# Mutating a minibinder against a PadR family regulator

The binder covers a tyrosine-bearing helix, the loop leading into it and the neighbouring strands of a PadR family transcriptional regulator from Evtepia sp. Nothing here is measured in a lab: all structures and outcomes are computed predictions.

Target sequence: MKKDAPVPTAARKKKKASPSRFQVSMKKATTEMLTLFLLRQKPMYTYEMIQSIEQLSGGVISFHNLYLATYRLQDDKYIQEAYQELSEDNRTRIYFSITPEGSQYLDQLIQEYRTFTQTIEDIFQREPIDLGETPPLLTTPPE

Starting binder: QSEEEREKAMIEAFLLLLDIIDEYGDTMTPEERRQFRELMLAFLEFMEERNPGAAREVREEYRDFLQ

Predicted structure:
Amino acid sequence: MKKDAPVPTAARKKKKASPSRFQVSMKKATTEMLTLFLLRQKPMYTYEMIQSIEQLSGGVISFHNLYLATYRLQDDKYIQEAYQELSEDNRTRIYFSITPEGSQYLDQLIQEYRTFTQTIEDIFQREPIDLGETPPLLTTPPE
Amino acid sequence: QSEEEREKAMIEAFLLLLDIIDEYGDTMTPEERRQFRELMLAFLEFMEERNPGAAREVREEYRDFLQ
């Protein structure tokens, strides 16, 4: 496959607005799970995975790199380097593949994610919640 | 701390540096950019010995920042 440049997340290559702390945390929390999911489908190189996530998410999830995630997953033996190739324009591509342990870990991560998100949604559906009365403030002490 | 644990910490520090460059590179002052470039080059030299393919990929991806 020929090397392809990243498709910009916008039609024009504008600087991104700074993401909220919530968005940063959610991306960090899901990076490994998304990486493992892609590598369970076929061996892939880093740039290919980034493009796939952006396409699958309709541009909602965009990563600049996955080096930290792939390093940690490899160190934990959940993925391994399958092979390297030189692209048509002489770029090095390192392909990763998922291991059996990585596939089991992904199943565990998906289950944990589904349980956590459902628990949060269940909390939201209980609105309004009776948490009792707020204690009176002690701004005028008794005589 | 073992040599292996120290090596992992250095690699993770380098990969965290790449995340910082991705997130804040456009808002860095010229001096901050120069300092981060020097750090990145030092880490790339370290990485080159351990995983030349990965180091080459990072150099290619961050070419504009490294100039």
């Amino acid at each position: 496959m020929k090397k392809d440049a990243p498709v910009p997340t916008a039609a024009r290559k504008k600087k991104k607005a700074s993401p909220s702390r919530f968005q940063v945390s959610m991306k960090k929390a899901t990076t490994e799970m998304l990486t493992l999911f892609l590598l369970r489908q076929k061996p892939m190189y880093t740039y290919e995975m980034i493009q796939s996530i952006e396409q699958l998410s309709g541009g909602v999830i965009s990563f600049h790199n996955l080096y930290l995630a792939t390093y940690r997953l490899q160190d934990d033996k959940y993925i391994q380097e399958a092979y390297q190739e030189l692209s048509e324009d002489n770029r090095t591509r390192i392909y990763f593949s998922i291991t059996p342990e990585g596939s089991q870990y992904l199943d565990q991560l998906i289950q944990e994610y589904r349980t956590f998100t459902q628990t949060i949604e269940d909390i939201f559906q209980r609105e309004p919640i009776d948490l009792g009365e707020t204690p009176p403030l002690l701004t005028t002490p008794p005589e | 701390q073992s040599e292996e644990e120290r090596e992992k910490a250095m690699i993770e520090a380098f990969l965290l540096l790449l995340d910082i460059i991705d997130e804040y590179g456009d808002t860095m002052t010229p001096e901050e950019r120069r300092q981060f470039r020097e750090l990145m080059l030092a880490f790339l030299e370290f990485m080159e010995e351990r995983n030349p393919g990965a180091a080459r990929e990072v150099r290619e991806e961050y070419r504009d920042f490294l100039q």

Binder helix 1 runs along target His64, Asn65, Tyr67, Leu68, Tyr71, Arg72 and Asp75. Helix 3 shares target Tyr67 and reaches the strand bearing Arg91 and Thr92. Each variant is made from, and compared with, the working design, meaning the best so far.

## K8I

Binder Lys8, in helix 1, forms a salt bridge with target Asp75. With K8I, the complex is predicted to form far less readily. No reliable pose emerges, so the new contacts are unknown, but isoleucine probably makes a poor partner for the carboxylate. Lys8 stays.

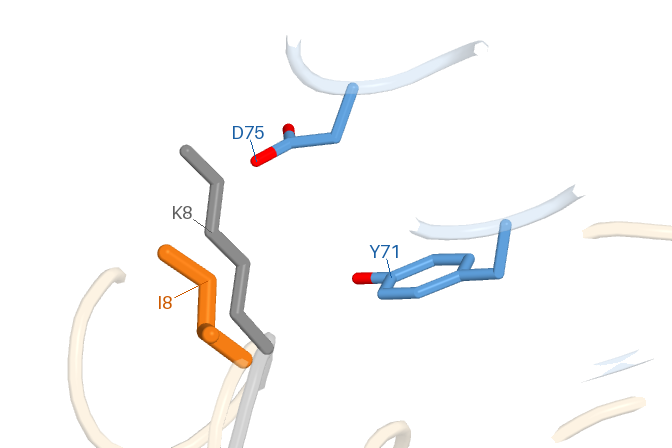
K8I laid onto the earlier pose, with the old side chain gray, the new one orange, and target Tyr71 and Asp75 blue. These views use one predicted model apiece and draw its polar contacts as dashes; only those that persist from model to model count as bonds in the text.

## G53A and E61H

In binder helix 3, Gly53 grazes target Gln84, Thr92 and Ile94, while binder Glu61 brushes target Tyr67. Under these mutations, predicted affinity rises. Ala53 rests on target Ile94, and His61 meets target Tyr67 and hydrogen-bonds to the His64 backbone. Either closer fit could help, as could alanine's preference for helices. Both mutations are kept.

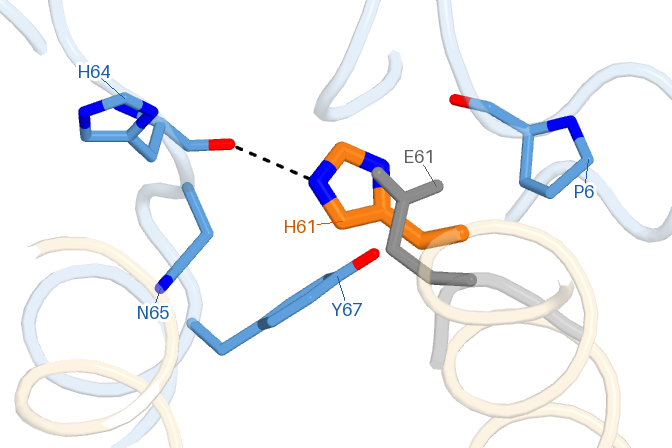
E61H beside target His64, Asn65 and Tyr67.

## L15F

Binder Leu15, in helix 1, sits among target Tyr67, Leu68 and Tyr71. The variant's modelled affinity is similar to the working design's. Phe15 touches the same residues, suggesting that this patch accepts either large hydrophobic side chain. The mutation is set aside.

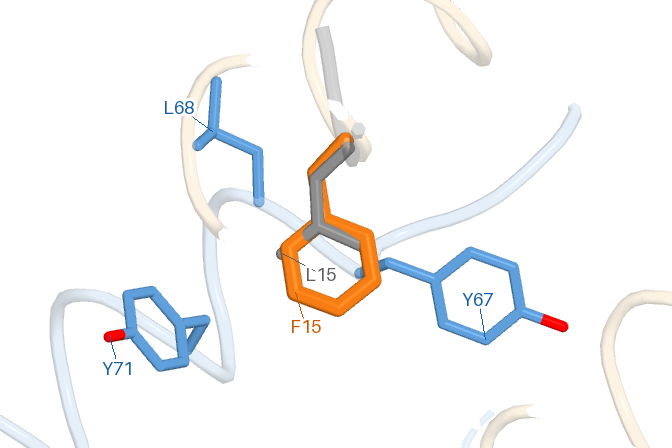
L15F among target Tyr67, Leu68 and Tyr71.

## A54R

Binder Ala54, in helix 3, only just reaches target Ile94. A54R is predicted to be an improvement. Arg54 lies against target Ile94 and Phe96 and hydrogen-bonds to Thr70. Its long stem plausibly covers nonpolar surface while its tip finds a hydroxyl. It joins the working design.

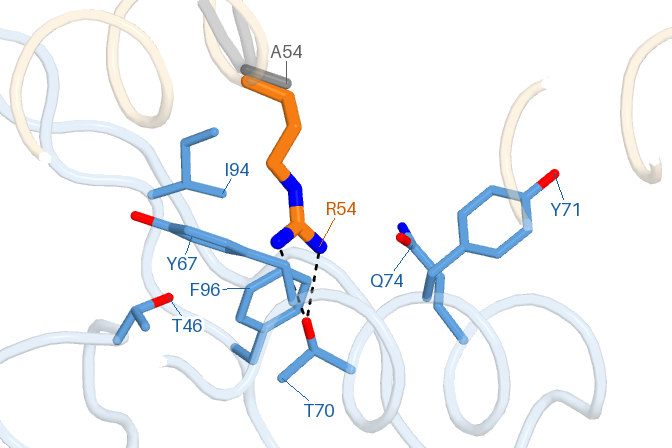
A54R with target Thr70, Ile94 and Phe96.

## E12R and E57K

Binder Glu12 touches target Leu68 and Tyr71 and forms a salt bridge with Arg72. Binder Glu57 contacts target Tyr67 and hydrogen-bonds to Thr46. Computed affinity is sharply down. Arg12 keeps target Tyr71 but brings positive charge near Arg72, while Lys57 bonds to the target Thr92 backbone. The pose shifts, and binder Glu60 leaves target Arg91. Repulsion may contribute, though neither reversal is isolated. Both are dropped.

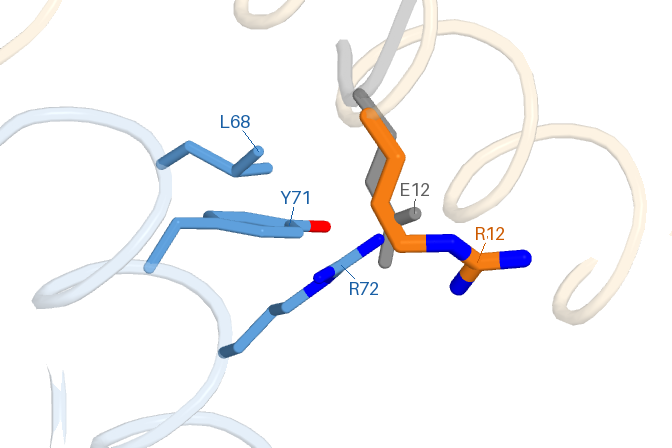
E12R near target Leu68, Tyr71 and Arg72.

## K8H and R33K

Binder Lys8 pairs with target Asp75, while Arg33, in binder helix 2, has no lasting target contact. Predicted affinity is retained. His8 touches target Asp75 and hydrogen-bonds to Tyr71, perhaps making up for the salt bridge. Lys33 remains off the interface. Neither is carried forward.

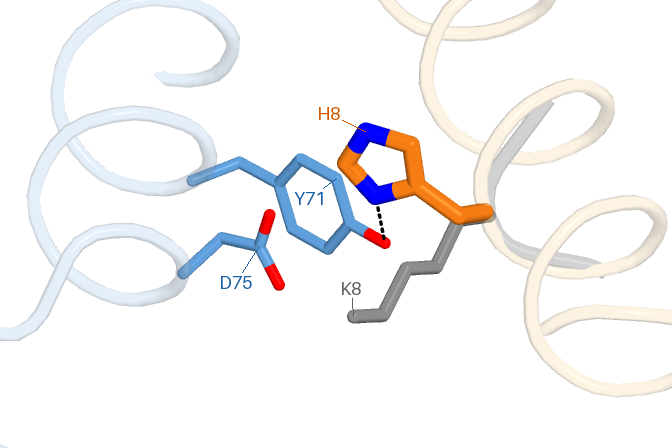
K8H beside target Tyr71 and Asp75.

## L15A and D19S

Binder Leu15 nestles against target Tyr67, Leu68 and Tyr71, and binder Asp19 hydrogen-bonds to target Asn65. With both shortened, the complex is expected to form much less readily. Ala15 reaches only target Leu68, and Ser19 hardly meets target Asn65. The pose shifts, costing binder Lys8 and Glu12 contacts as well. Lost hydrophobic bulk, the lost bond or both could be responsible. The pair is discarded.

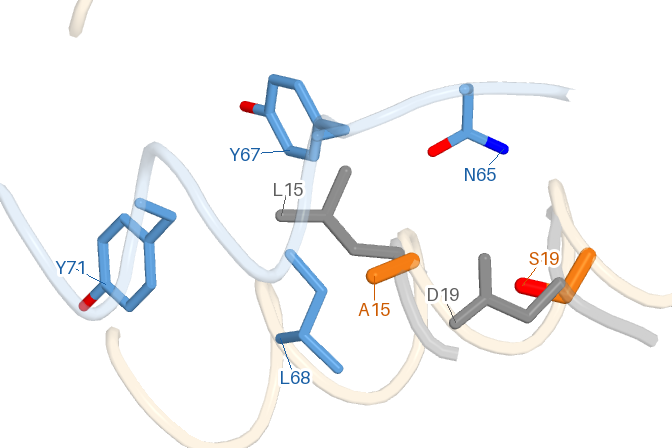
L15A and D19S with target Asn65, Tyr67, Leu68 and Tyr71.

## I11M and R54W

Binder Ile11 leans on target Tyr71, and binder Arg54 spans target Thr70, Ile94 and Phe96. Under this pair, modelled affinity hardly moves. Met11 keeps target Tyr71, while Trp54 keeps only target Ile94. In a shifted pose, binder Glu57 gains a hydrogen bond to target Tyr67 and binder Asp19 loses its own to target Asn65. Gains may offset losses. The working design is unchanged.

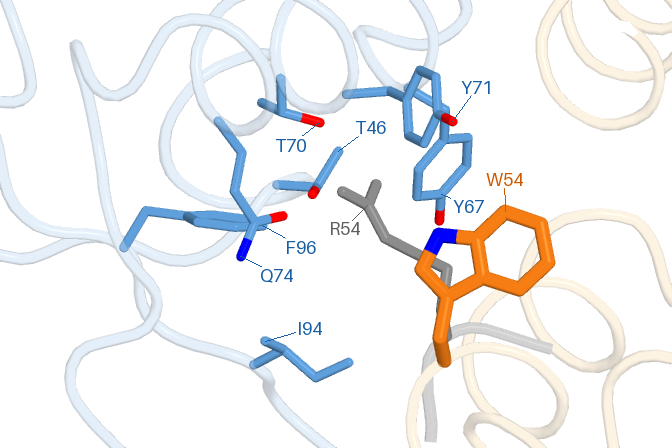
R54W near target Thr70, Ile94 and Phe96.

## D22P and E23Q

Late in helix 1, binder Asp22 touches target His64 and hydrogen-bonds to Asn65, while binder Glu23 skims target Val24 and Lys28. The variant's predicted affinity is lower. Pro22 keeps target His64 but lacks the hydrogen bond, and Gln23 has no steady partner. Proline may also strain the helix, although its effect cannot be separated from Gln23's. Neither is kept.

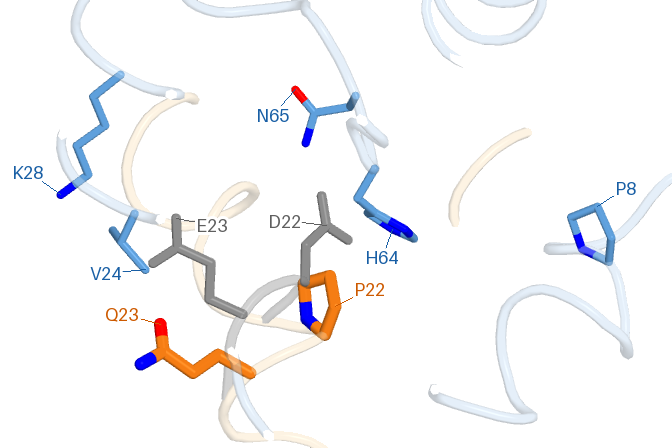
D22P and E23Q with target Val24, Lys28, His64 and Asn65.

## R37H and A53Q

Binder Arg37, in helix 2, lies off the interface, and binder Ala53 rests on target Ile94. The pair is a predicted setback. His37 finds no target partner, and Gln53 trades target Ile94 for Gln84. A small side chain may fit better against the strand, though R37H could matter indirectly. Both are dropped.

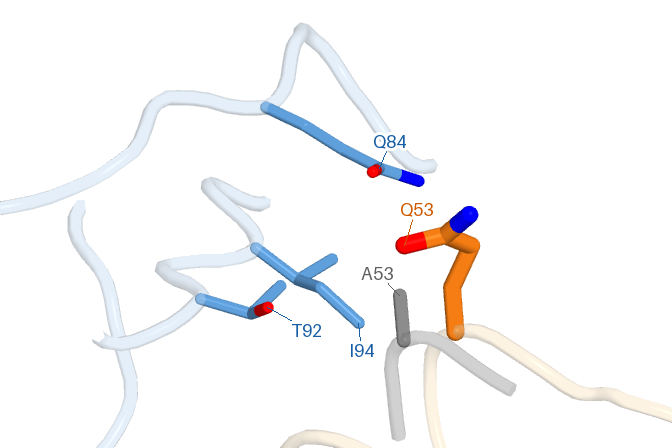
A53Q facing target Gln84, Thr92 and Ile94.

## E12L and E57L

Binder Glu12 pairs with target Arg72, and binder Glu57 bonds to target Thr46. Computed affinity is down. Leu12 touches only target Tyr71, and Leu57 only target Tyr67. Nonpolar contact apparently cannot replace one or both carboxylates, even with new hydrogen bonds from binder Arg54 and His61. The glutamates stay.

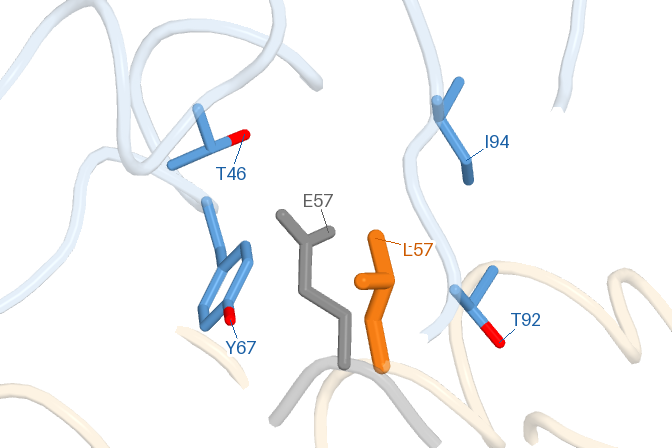
E57L near target Thr46 and Tyr67.

## N51M and H61Q

Asn51, in a binder loop, has no stable target contact. Binder His61 meets target Tyr67 and the His64 backbone. Expected affinity holds at about the working design's level. Met51 reaches target Tyr71, while Gln61 preserves the backbone hydrogen bond and adds one to target Tyr67. The added contacts bring no evident benefit, and neither mutation is adopted.

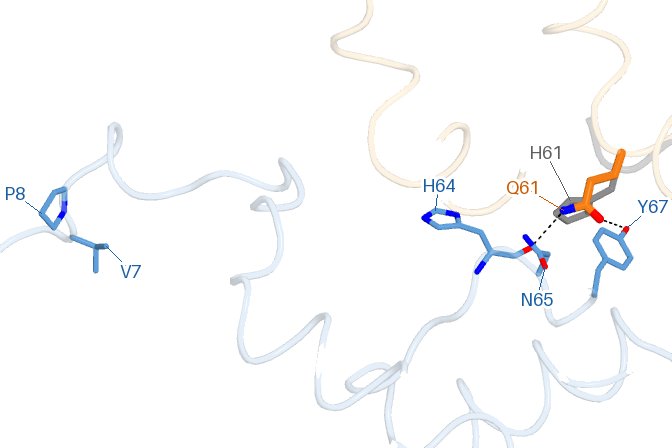
H61Q beside target His64, Asn65 and Tyr67.

## L15F and I20L

Binder Leu15 contacts target Tyr67, Leu68 and Tyr71, whereas Ile20, also in binder helix 1, has no regular target partner. With both mutations, the complex is predicted to form more readily. Phe15 keeps the same neighbours and Leu20 stays off the interface. Target Tyr67 gains packing from binder Leu18 and loses it from binder His61.

These contacts do not clearly explain the gain. L15F alone was neutral before A54R, so Leu20 or the combination may be adjusting how the helices sit. Both are carried forward.

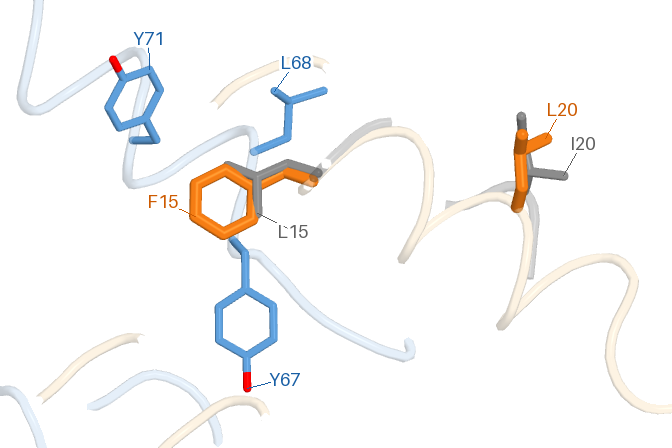
L15F and I20L with target Tyr67, Leu68 and Tyr71.

## K8N and V58H

Binder Lys8 touches target Tyr71 and pairs with Asp75, while binder Val58 lies against target Tyr67. Under these mutations, predicted affinity falls steeply. The pose is too uncertain to assign contacts. Asparagine may be too short to replace lysine, or histidine too bulky and polar to replace valine. Both are discarded.

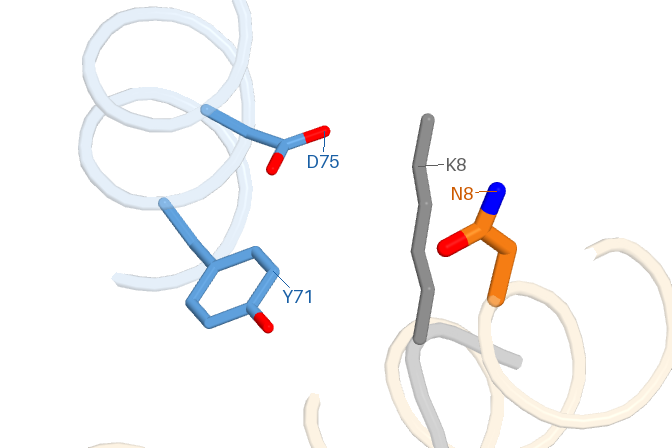
K8N with target Tyr71 and Asp75.

## I11R and R54K

Binder Ile11 sits on target Tyr71. Binder Arg54 covers target Tyr67, Ile94 and Phe96 and bonds to Thr70. The variant's modelled affinity is far lower. The binder docks differently, with Arg11 forming salt bridges to target Asp75 and Asp76, and Lys54 touching target Tyr71. The new charge pairs seem not to repay the loss of the original fit. Neither mutation is kept.

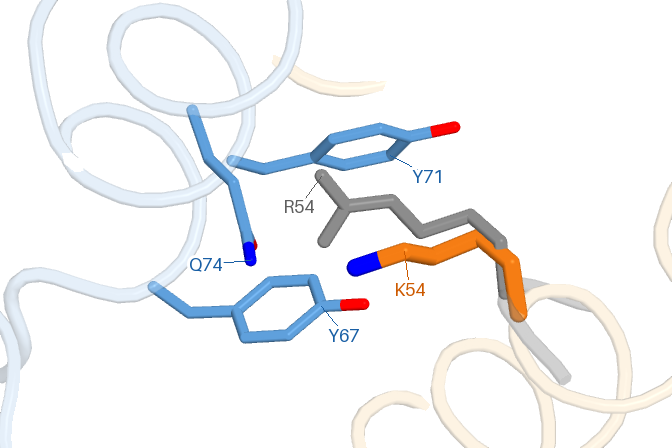
R54K with target Tyr67, Tyr71 and Gln74, the old binder laid onto the new pose.

## E12Y

Binder Glu12 touches target Leu68 and Tyr71 while pairing with Arg72. E12Y is expected to be a setback. Tyr12 lies against target Leu68 and Arg72 but loses the salt bridge and the Tyr71 contact. This single mutation suggests that negative charge matters here, consistent with the variants containing E12R and E12L. Glu12 stays.

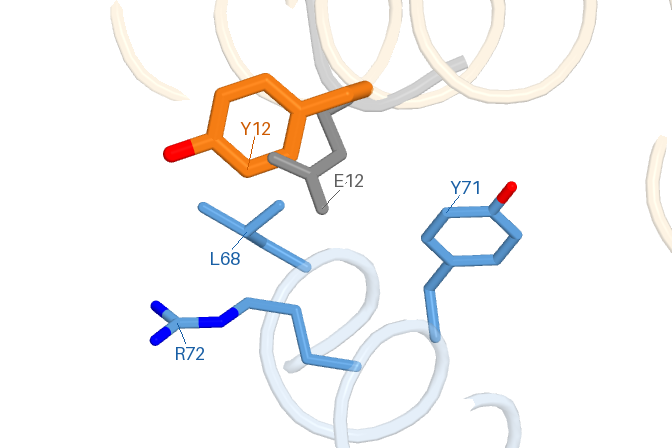
E12Y beside target Leu68, Tyr71 and Arg72.

## F43Y

Binder Phe43, in helix 2, makes no persistent target contact. Computed affinity is essentially flat. Tyr43 makes none either, so its hydroxyl presumably adds nothing to the interface. It is not adopted.

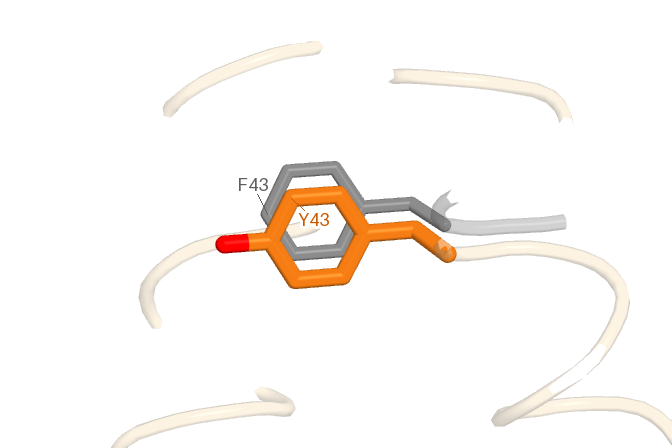
F43Y, with no target residue close enough to draw.

## R54A and E57M

Binder Arg54 and Glu57 both touch target Tyr67, and they hydrogen-bond to target Thr70 and Thr46 respectively. Predicted affinity is greatly diminished. Ala54 loses steady contact, and Met57 merely grazes target Tyr67, Thr92 and Ile94. Helix 3 probably loses much of its grip, in keeping with the earlier gain from A54R, though each mutation's share is unknown. Both are dropped.

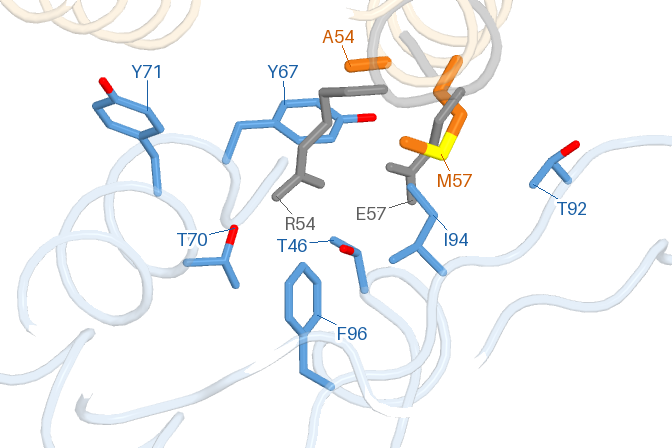
R54A and E57M with target Thr46, Tyr67, Thr70, Ile94 and Phe96.

## The final design

The best design carries L15F, I20L, G53A, A54R and E61H. It is predicted to bind far better than the starting binder, with a confidently modelled interface.

Final binder: QSEEEREKAMIEAFFLLLDLIDEYGDTMTPEERRQFRELMLAFLEFMEERNPARAREVREHYRDFLQ

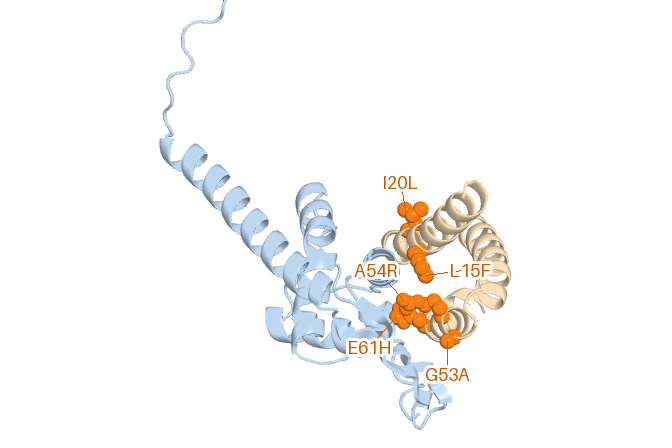
The final complex, with the target pale blue, the binder pale orange and the mutated side chains as orange spheres.

## What this target wants

On binder helix 1, the predictions favor hydrophobic side chains at 11, 15, 16 and 18 over target Tyr67, Leu68 and Tyr71, with a large one at 15. Polar residues border this patch. Binder Glu12 pairs with target Arg72, binder Lys8 pairs with target Asp75 (histidine appears tolerated), and binder Asp19 and Asp22 bond to target Asn65.

On binder helix 3, they favor a small Ala53 against target Ile94 and a long Arg54 reaching target Thr70 and Phe96, the only gain traced to a single mutation. The favored design also sets Glu57 by target Thr46, Val58 on target Tyr67, and a hydrogen-bonding side chain at 61 by the target His64 backbone.

The predictions disfavor isoleucine at binder position 8 and loss of the acid at 12. Evidence from paired mutations also argues against shrinking 15 and 19, arginine at 11, proline at 22, bulkier residues at 53 or 58, and replacing Glu57. Extra contacts alone do not promise better predicted binding, especially when the pose changes.